A nanobody against cytoplasmic dynein light chain 1

A phenylalanine on one of the last strands of cytoplasmic dynein light chain 1 is the landmark of this site, an aromatic ring in a surface built from strands, loops and one flank of a helix. The binder is a nanobody of 123 residues. All the complexes discussed here are computer models, and the binding outcomes drawn from them are predictions, with nothing measured.

Target sequence: MVDRKAVIKNADMSDDMQQDAIDCATQALEKYNIEKDIAAYIKKEFDKKYNPTWHCIVGRNFGSYVTHETKHFIYFYLGQVAILLFKSG

Starting nanobody: QVQLVESGGGLVQAGGSLRLSCAASGATFSLKFVTWFRQAPGKEREFVAAVVLSADVTTYLPSVKGRFTISRDNAKNTVYLQMSSLKPEDTAVYYCGGSVGSSLSLSGDDDYWGQGTQVTVSS

Predicted structure:
């Protein structure tokens, strides 16, 4: 089992949904090496579980600046990978 | 079938300001993200800022947070990068990228790219 430290930087979603995001990202990182594929996997899983439309941004060196009007979001690190996942509309 | 054109670059003194524009034309309804990258001579291209066009979500390179602001004018299909408190290390060619997918990496894998606009910050 690869030990990757999850650090939530900002979130506006239930604790259960936050855990799902971390678990989903963990699965994505185990399956894919390319950040775009990781982002696509997480977005697709959340569309299935929580209905469209989710957006996912993955990178290593970015800070999130989420405005006050965005709902259902999480910004977290899993190891050195930063992930922003949010629902629009 | 989206075309992106950057403008607004130039020479500016350290501490100065510039506003870059990224004008989109063509099938602009398909864009989900607009991203700014920059590349200094001899360096890898570097993510600067992104905006999610369907939401009030922006993200920034930590070293520019608080100095650069991304904004947009939907009527003109244009995204702006307002740069303030410019430093010599901000000198680079700035590119805008556009993505049609709902997932994005910040490694520069956008679907469409502009030609770039030069920003030079003198000390």
């Amino acid at each position: 089992m690869v030990d990757r430290k999850a650090v939530i930087k900002n979130a506006d979603m239930s604790d259960d949904m936050q855990q799902d995001a971390i678990d989903c990202a963990t699965q994505a990182l185990e399956k894919y090496n390319i950040e775009k594929d990781i982002a696509a996997y997480i977005k697709k899983e959340f569309d299935k579980k929580y209905n469209p439309t989710w957006h996912c941004i993955v990178g290593r060196n970015f800070g999130s600046y989420v405005t006050h009007e965005t709902k259902h979001f999480i910004y977290f690190y899993l190891g050195q990978v930063a992930i922003l996942l949010f629902k629009s509309g | 079938q989206v075309q992106l054109v950057e403008s607004g670059g130039g020479l500016v003194q350290a501490g100065g300001s510039l506003r870059l524009s990224c004008a989109a034309s063509g099938a602009t309804f398909s864009l989900k993200f607009v991203t700014w990258f920059r590349q200094a001579p001899g360096k890898e291209r570097e993510f600067v800022a992104a905006v999610v066009l369907s939401a009030d979500v922006t993200t920034y390179l930590p070293s520019v947070k608080g100095r650069f602001t991304i904004s947009r004018d939907n009527a003109k299909n244009t995204v702006y990068l307002q740069m303030s408190s410019l430093k010599p290390e901000d000198t680079a060619v700035y590119y805008c990228g556009g993505s049609v997918g709902s997932s994005l990496s910040l490694s520069g894998d956008d679907d469409y790219w502009g030609q770039g606009t030069q920003v030079t910050v003198s000390s």

Numbering runs sequentially along each chain and follows no antibody scheme. The landmark is the target's Phe86, and at the start the binder's CDR2 rests against it through Val52 and Val57. Binder Thr58 and the framework residue Tyr60 pair, main chain to main chain, with target Tyr65 and Gly63. CDR3 does the same along another strand, with binder Ser102, Leu104 and Leu106 bonding to target Cys56 and Val58, while its Ser103 and Ser105 face the target's helix. CDR1 contributes Phe33, which lies on target Ile57. Each trial introduces mutations into the template, meaning the best design so far, and is judged against it.

The first trial is D109N in CDR3, and predicted binding holds steady. Binder Asp109 lies against Lys36 of the target helix. The asparagine only grazes that lysine, while binder Ser105 picks up a hydrogen bond to target Glu35. Either the charge is worth little here or the new bond offsets its loss. The template is unchanged.

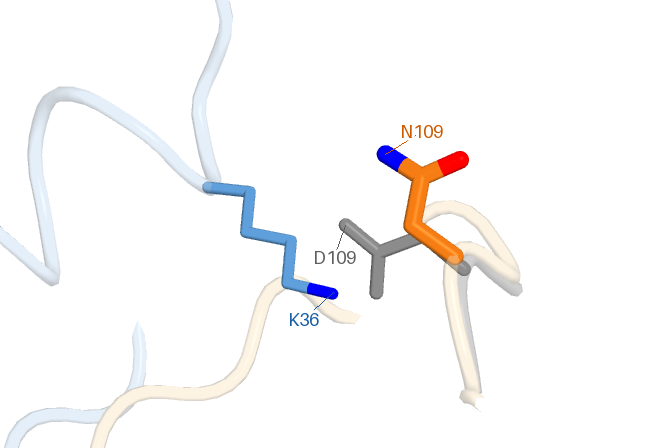
D109N beside target Lys36, with the old side chain in gray, the new one in orange and the target's residues in blue. These views use one predicted model apiece and draw its polar contacts as dashes; only those that persist from model to model count as bonds in the text.

Next is F33G in CDR1, and the modelled grip on the target is looser than before. The binder's phenylalanine rests on target Ile57, and with glycine there the nanobody cannot be placed reliably. Glycine removes the whole side chain and frees the backbone, so a lost hydrophobic contact and a less ordered loop are both plausible causes.

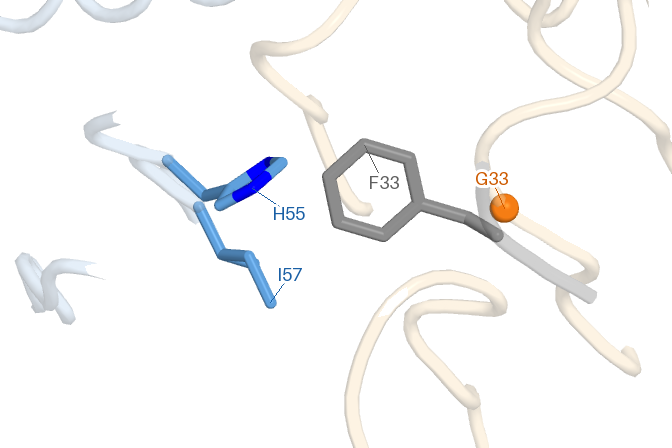
F33G with target His55 and Ile57.

With S103M in CDR3, predicted affinity goes sharply down. Binder Ser103 sits against Ala39 and Ala40 of the target helix, and the methionine variant has no convincing binding mode. Its neighbours on both sides are bonded to the target's main chain, so I suspect a long side chain has no room to escape the helix.

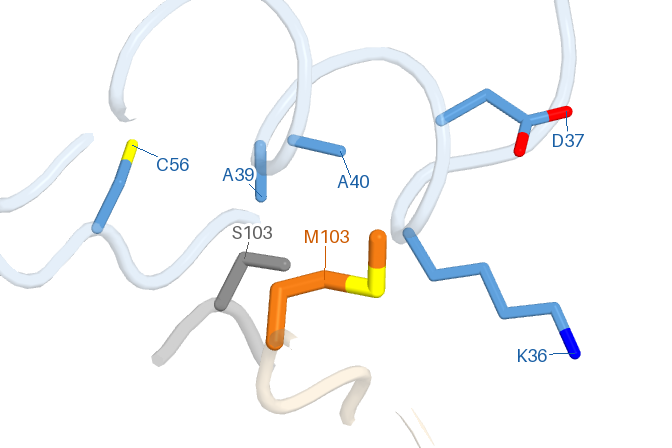
S103M with target Lys36, Asp37, Ala39, Ala40 and Cys56.

The V52P+S103A+D110P variant is predicted to bind much less tightly than the template. In the template, binder Val52 touches target Phe86, Ser103 faces the helix alanines, and Asp110 has no lasting contact. The variant's placement is too uncertain to read. Proline removes a backbone amide hydrogen and restricts the chain, which could distort either loop, but the mutations cannot be judged separately here.

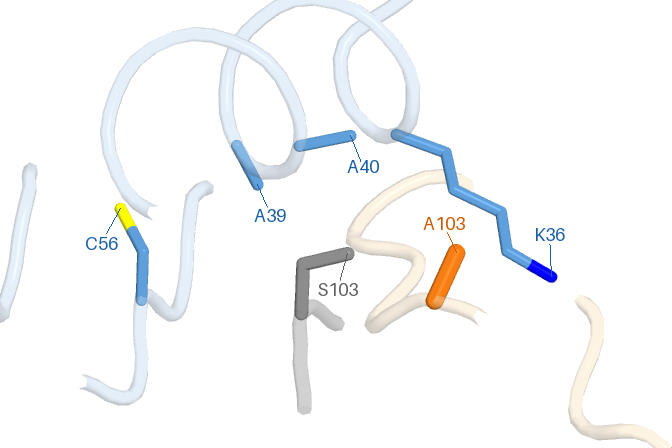
S103A, with the variant laid onto the earlier design's pose, near target Lys36, Ala39, Ala40 and Cys56.

With F29S+V52A+S103A, predicted binding improves greatly. Binder position 29, in CDR1, stays clear of the target before and after. Ala52 keeps the contact with target Phe86, and Ala103 keeps those with target Ala39 and Ala40. Elsewhere, binder Ala55 now reaches Phe86 and binder Ser102 gains a hydrogen bond to target His55. Smaller side chains may let the loops seat more closely, and a methyl group suits a patch of alanines, though no one mutation can take the credit. S103A was also in the previous trial, which points to one or both prolines as the trouble there. This variant becomes the template.

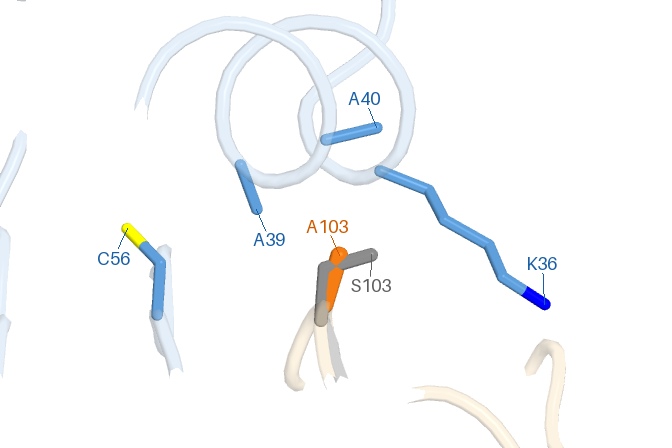
S103A with target Lys36, Ala39, Ala40 and Cys56.

V100T in CDR3 leaves the modelled grip far looser. Binder Val100 has no persistent contact with the target, yet the threonine variant loses a well-defined pose, so the contacts do not explain the result. The two side chains have nearly the same shape, and perhaps the loop needs a nonpolar group here to hold its own conformation.

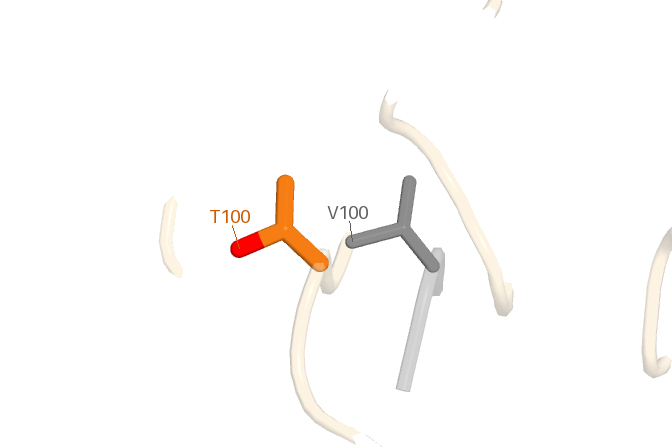
V100T, with no target residue close enough to be drawn.

For F33V, predicted affinity falls steeply. In the current template, the ring of binder Phe33 spans target His55, Ile57 and Phe86. With valine, no dependable complex emerges. Valine is hydrophobic but short and branched, and it probably cannot cover a patch that wide.

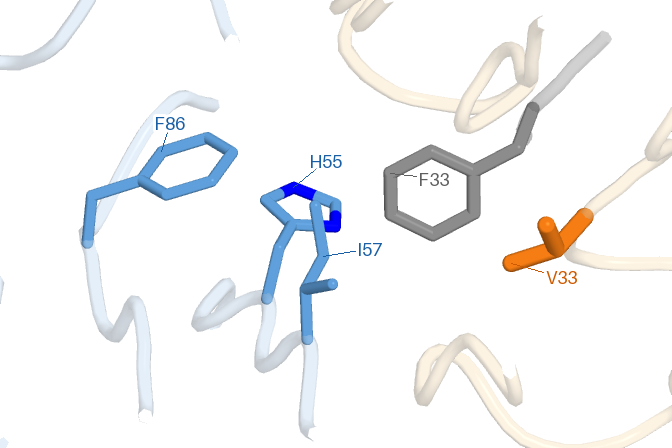
F33V with target His55, Ile57 and Phe86.

The D111I variant, altered in CDR3, is expected to bind less tightly than the template. Binder Asp111 just brushes target Lys36, and the isoleucine makes no regular contact. The losses spread further: binder Asp109 leaves Lys36, Ser102 loses its hydrogen bond to target His55, and Asp56 loses its main-chain bond to target Thr67. An acid near the lysine may help to position the whole loop, even when direct contact is marginal.

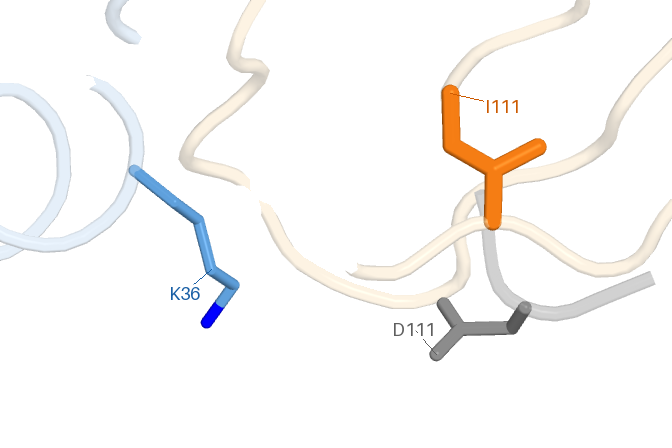
D111I beside target Lys36.

With F33M, predicted binding deteriorates badly. The binder's methionine still touches target Ile57 but gives up His55 and Phe86, and binder Leu106 loses its contact with target Gly59. Glycine, valine and methionine have now all fallen short at this position, which suggests that the broad, flat ring matters more than hydrophobicity alone.

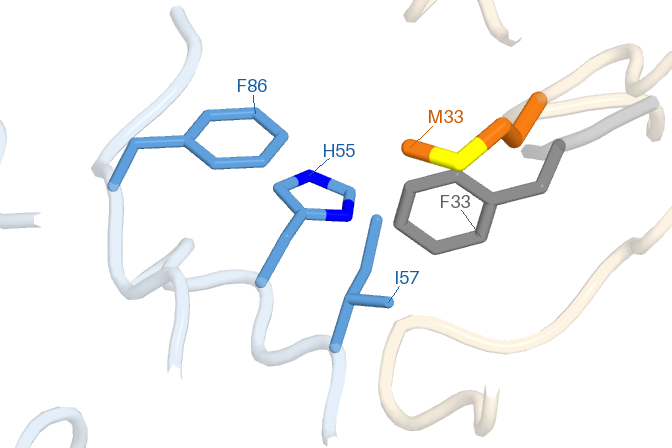
F33M with target His55, Ile57 and Phe86.

The K32E+S54L+L104D variant has a far weaker modelled hold on the target. In the template, binder Lys32 makes no consistent contact, Ser54 hydrogen-bonds to target Ser88, and Leu104 lies on target Ile57 while its main chain pairs with Cys56 and Val58. The variant settles into no trustworthy pose. Losing the serine hydroxyl and putting a carboxylate against an isoleucine are both likely to be costly, but their effects cannot be separated from each other or from the charge reversal.

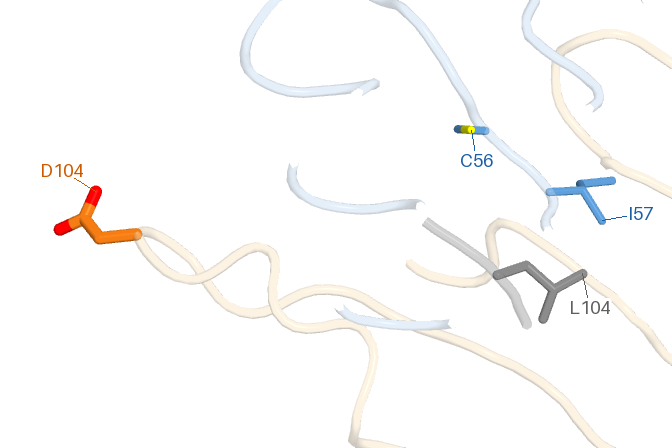
L104D, with the variant laid onto the earlier design's pose, beside target Cys56 and Ile57.

D56N+T58M+S102Y sends predicted affinity a long way down. All of these binder positions make main-chain bonds to the target: Asp56 with Thr67, Thr58 with Tyr65, and Ser102 with Cys56. Thr58 also has a side-chain hydrogen bond to the Tyr65 backbone, and Ser102 fits against target Lys43 and His55, bonding to the histidine. The variant's position is left unresolved. Methionine has no hydroxyl and tyrosine is far bulkier than serine, so either could upset this close pairing.

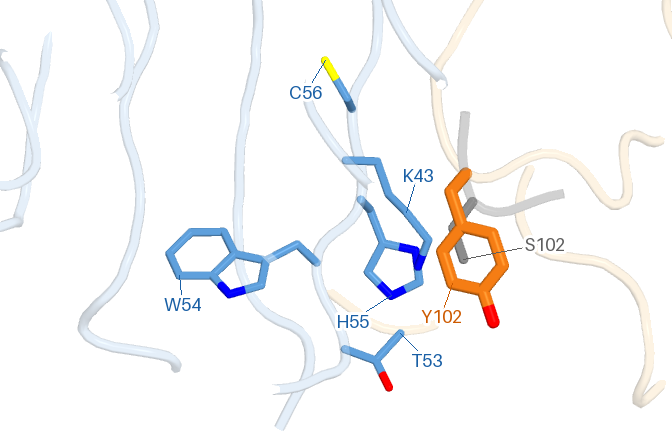
S102Y, with the variant laid onto the earlier design's pose, among target Lys43, Thr53, Trp54, His55 and Cys56.

D56G alone, in CDR2, is predicted to bind less tightly than the template. Binder Asp56 lies against target Thr67 and bonds to its main chain, whereas the glycine makes no sustained contact and the nanobody adopts a different pose. Glycine could in principle make the same backbone bond, so the aspartate side chain presumably helps to keep this turn in shape.

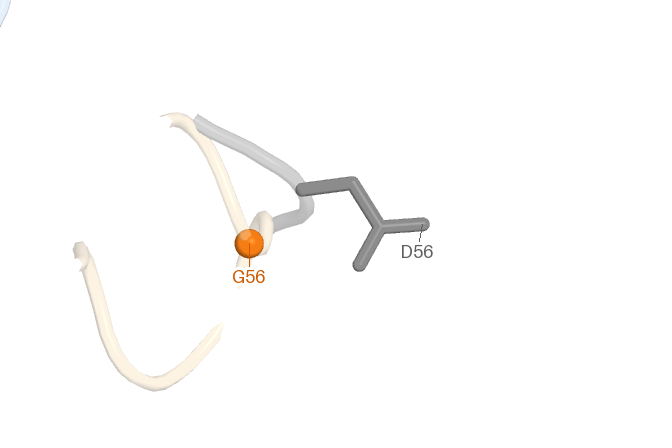
D56G, with the old binder laid onto the new pose and no target residue close enough to be drawn.

With D56T+S102Y+L104S, predicted binding worsens greatly. The mutations replace the binder's aspartate at target Thr67, its serine at Lys43 and His55, and its leucine on Ile57, and no credible complex remains. Both variants carrying S102Y have fared poorly, as have both with a polar residue at binder position 104. That fits a need for a small residue at 102 and a greasy one at 104, but neither has been tested alone.

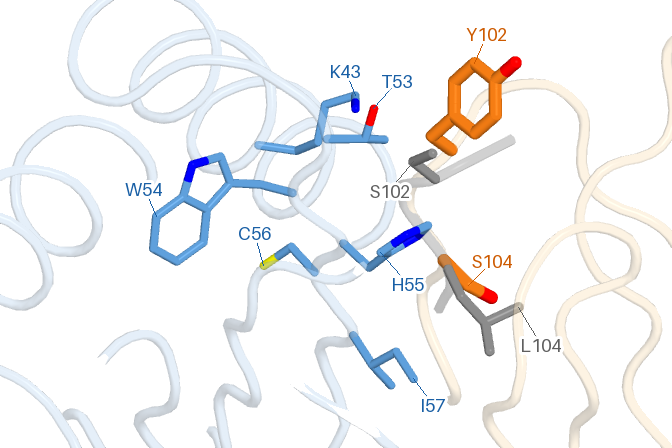
S102Y and L104S with target Lys43, Trp54, His55, Cys56 and Ile57.

For A55K+D56T+D109K, the computed grip is much looser than before. In the template, binder Ala55 touches target Phe86, Asp56 pairs with Thr67, and Asp109 lies against Lys36 with a hydrogen bond involving the backbone. The variant cannot be positioned with confidence. One new lysine would crowd the aromatic ring and the other would face a like charge. The earlier tolerance of neutral asparagine at 109 need not extend to a positive residue, though the blame here cannot be apportioned.

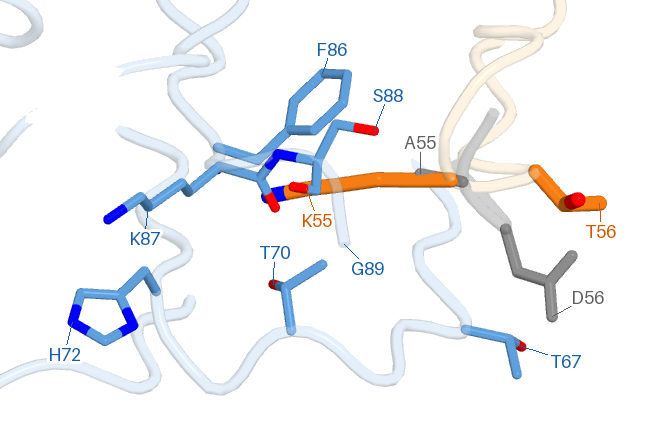
D56T and A55K, with the variant laid onto the earlier design's pose, near target Thr67, Thr70, His72, Phe86 and Ser88.

A103T+L104M+S105L, a run of adjacent mutations in CDR3, lowers predicted affinity drastically. Binder Ala103 faces target Ala39 and Ala40, Leu104 pairs with the strand at Cys56 and Val58, and Ser105 lies against Glu35 and Lys36. The variant yields no reliable arrangement. Both helix-facing side chains grow, which echoes S103M and suggests crowding, although the methionine may contribute too.

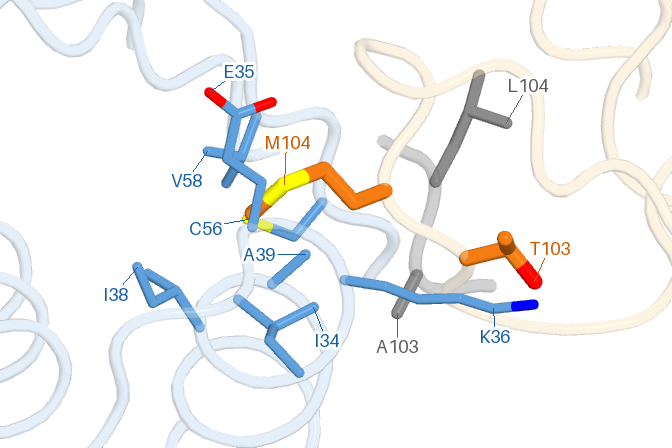
L104M and A103T, with the variant laid onto the earlier design's pose, near target Glu35, Lys36, Ile38, Ala39, Cys56 and Val58.

The S99V variant, altered in CDR3, is predicted to bind more tightly than the template. Binder Ser99 has no stable contact with the target, and the valine only skims Lys36. So light a touch hardly explains the gain. Valine favors an extended backbone and may steady the base of the loop. This variant becomes the template.

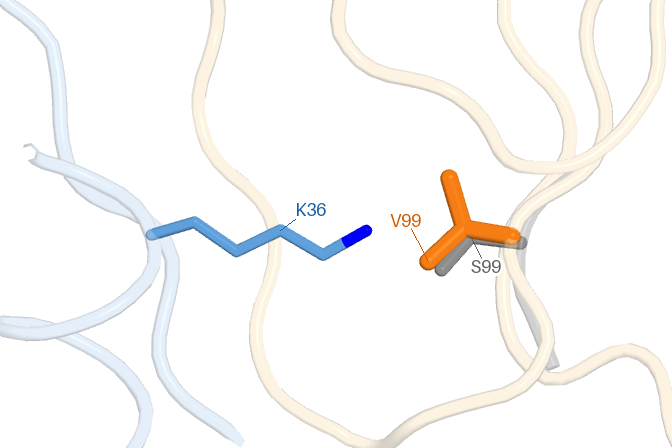
S99V beside target Lys36.

With A55S+D56N+T59S in CDR2, predicted binding declines severely, and the nanobody moves to a different pose. Binder residue 55 leaves target Phe86, and residue 56 loses its bonds to Thr67 and Thr70. Residue 59, which as threonine rested on target Phe62 and Ser64, now hydrogen-bonds to target Asn33 and touches Ile34. The template's Asp56 sits near the like charge of target Glu69, but any relief from neutralizing it does not rescue this combination. Each mutation looks conservative, yet together they displace the loop.

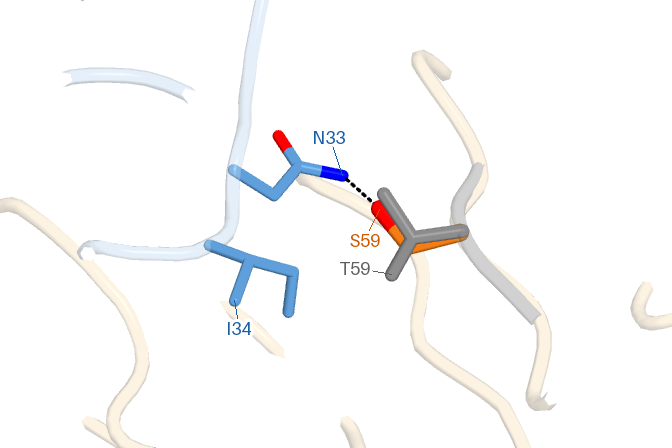
T59S, with the old binder laid onto the new pose, beside target Asn33 and Ile34.

The best design overall is therefore the starting nanobody with F29S+V52A+S99V+S103A. It is predicted to bind far better than the start, and its modelled interface is of moderate confidence. The original main-chain pairing survives, and binder Asp111 now forms a salt bridge with target Lys36.

Final nanobody: QVQLVESGGGLVQAGGSLRLSCAASGATSSLKFVTWFRQAPGKEREFVAAVALSADVTTYLPSVKGRFTISRDNAKNTVYLQMSSLKPEDTAVYYCGGVVGSALSLSGDDDYWGQGTQVTVSS

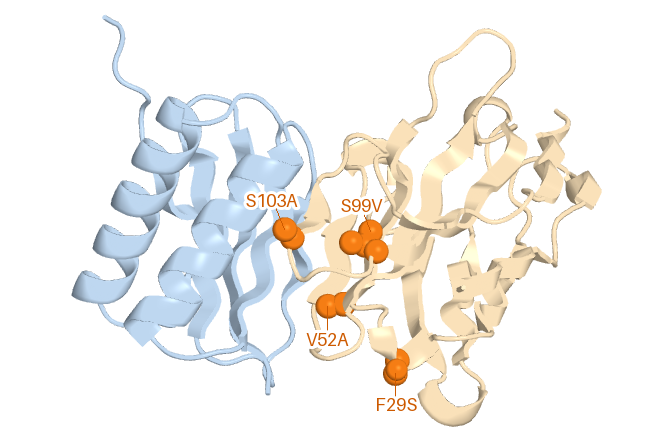
The whole final complex, with the target in pale blue, the binder in pale orange and the side chains that differ from the start as orange spheres.

The predictions favor a binder that pairs its backbone with this target along two stretches: binder residues 56, 58 and 60 with target Thr67, Tyr65 and Gly63, and binder residues 102, 104 and 106 with target Cys56 and Val58. They favor phenylalanine at binder position 33, covering target His55, Ile57 and Phe86, and alanine or serine at 103, against target Ala39 and Ala40. Aspartate is preferred at binder positions 56 and 111, the latter near target Lys36, while the charge at 109 appears dispensable. Valine is favored at 99 and 100, probably for the loop's own shape.

On weaker evidence, from combined mutations, the models favor small nonpolar residues at binder positions 52 and 55 around target Phe86, hydroxyl-bearing residues no larger than the present ones at 54, 58 and 102, and leucine at 104 over target Ile57. They argue against trading away the ring at 33, loosening the CDR2 turn with glycine or adding bulk toward the helix, and more tentatively against prolines at 52 or 110 and a positive charge facing target Lys36.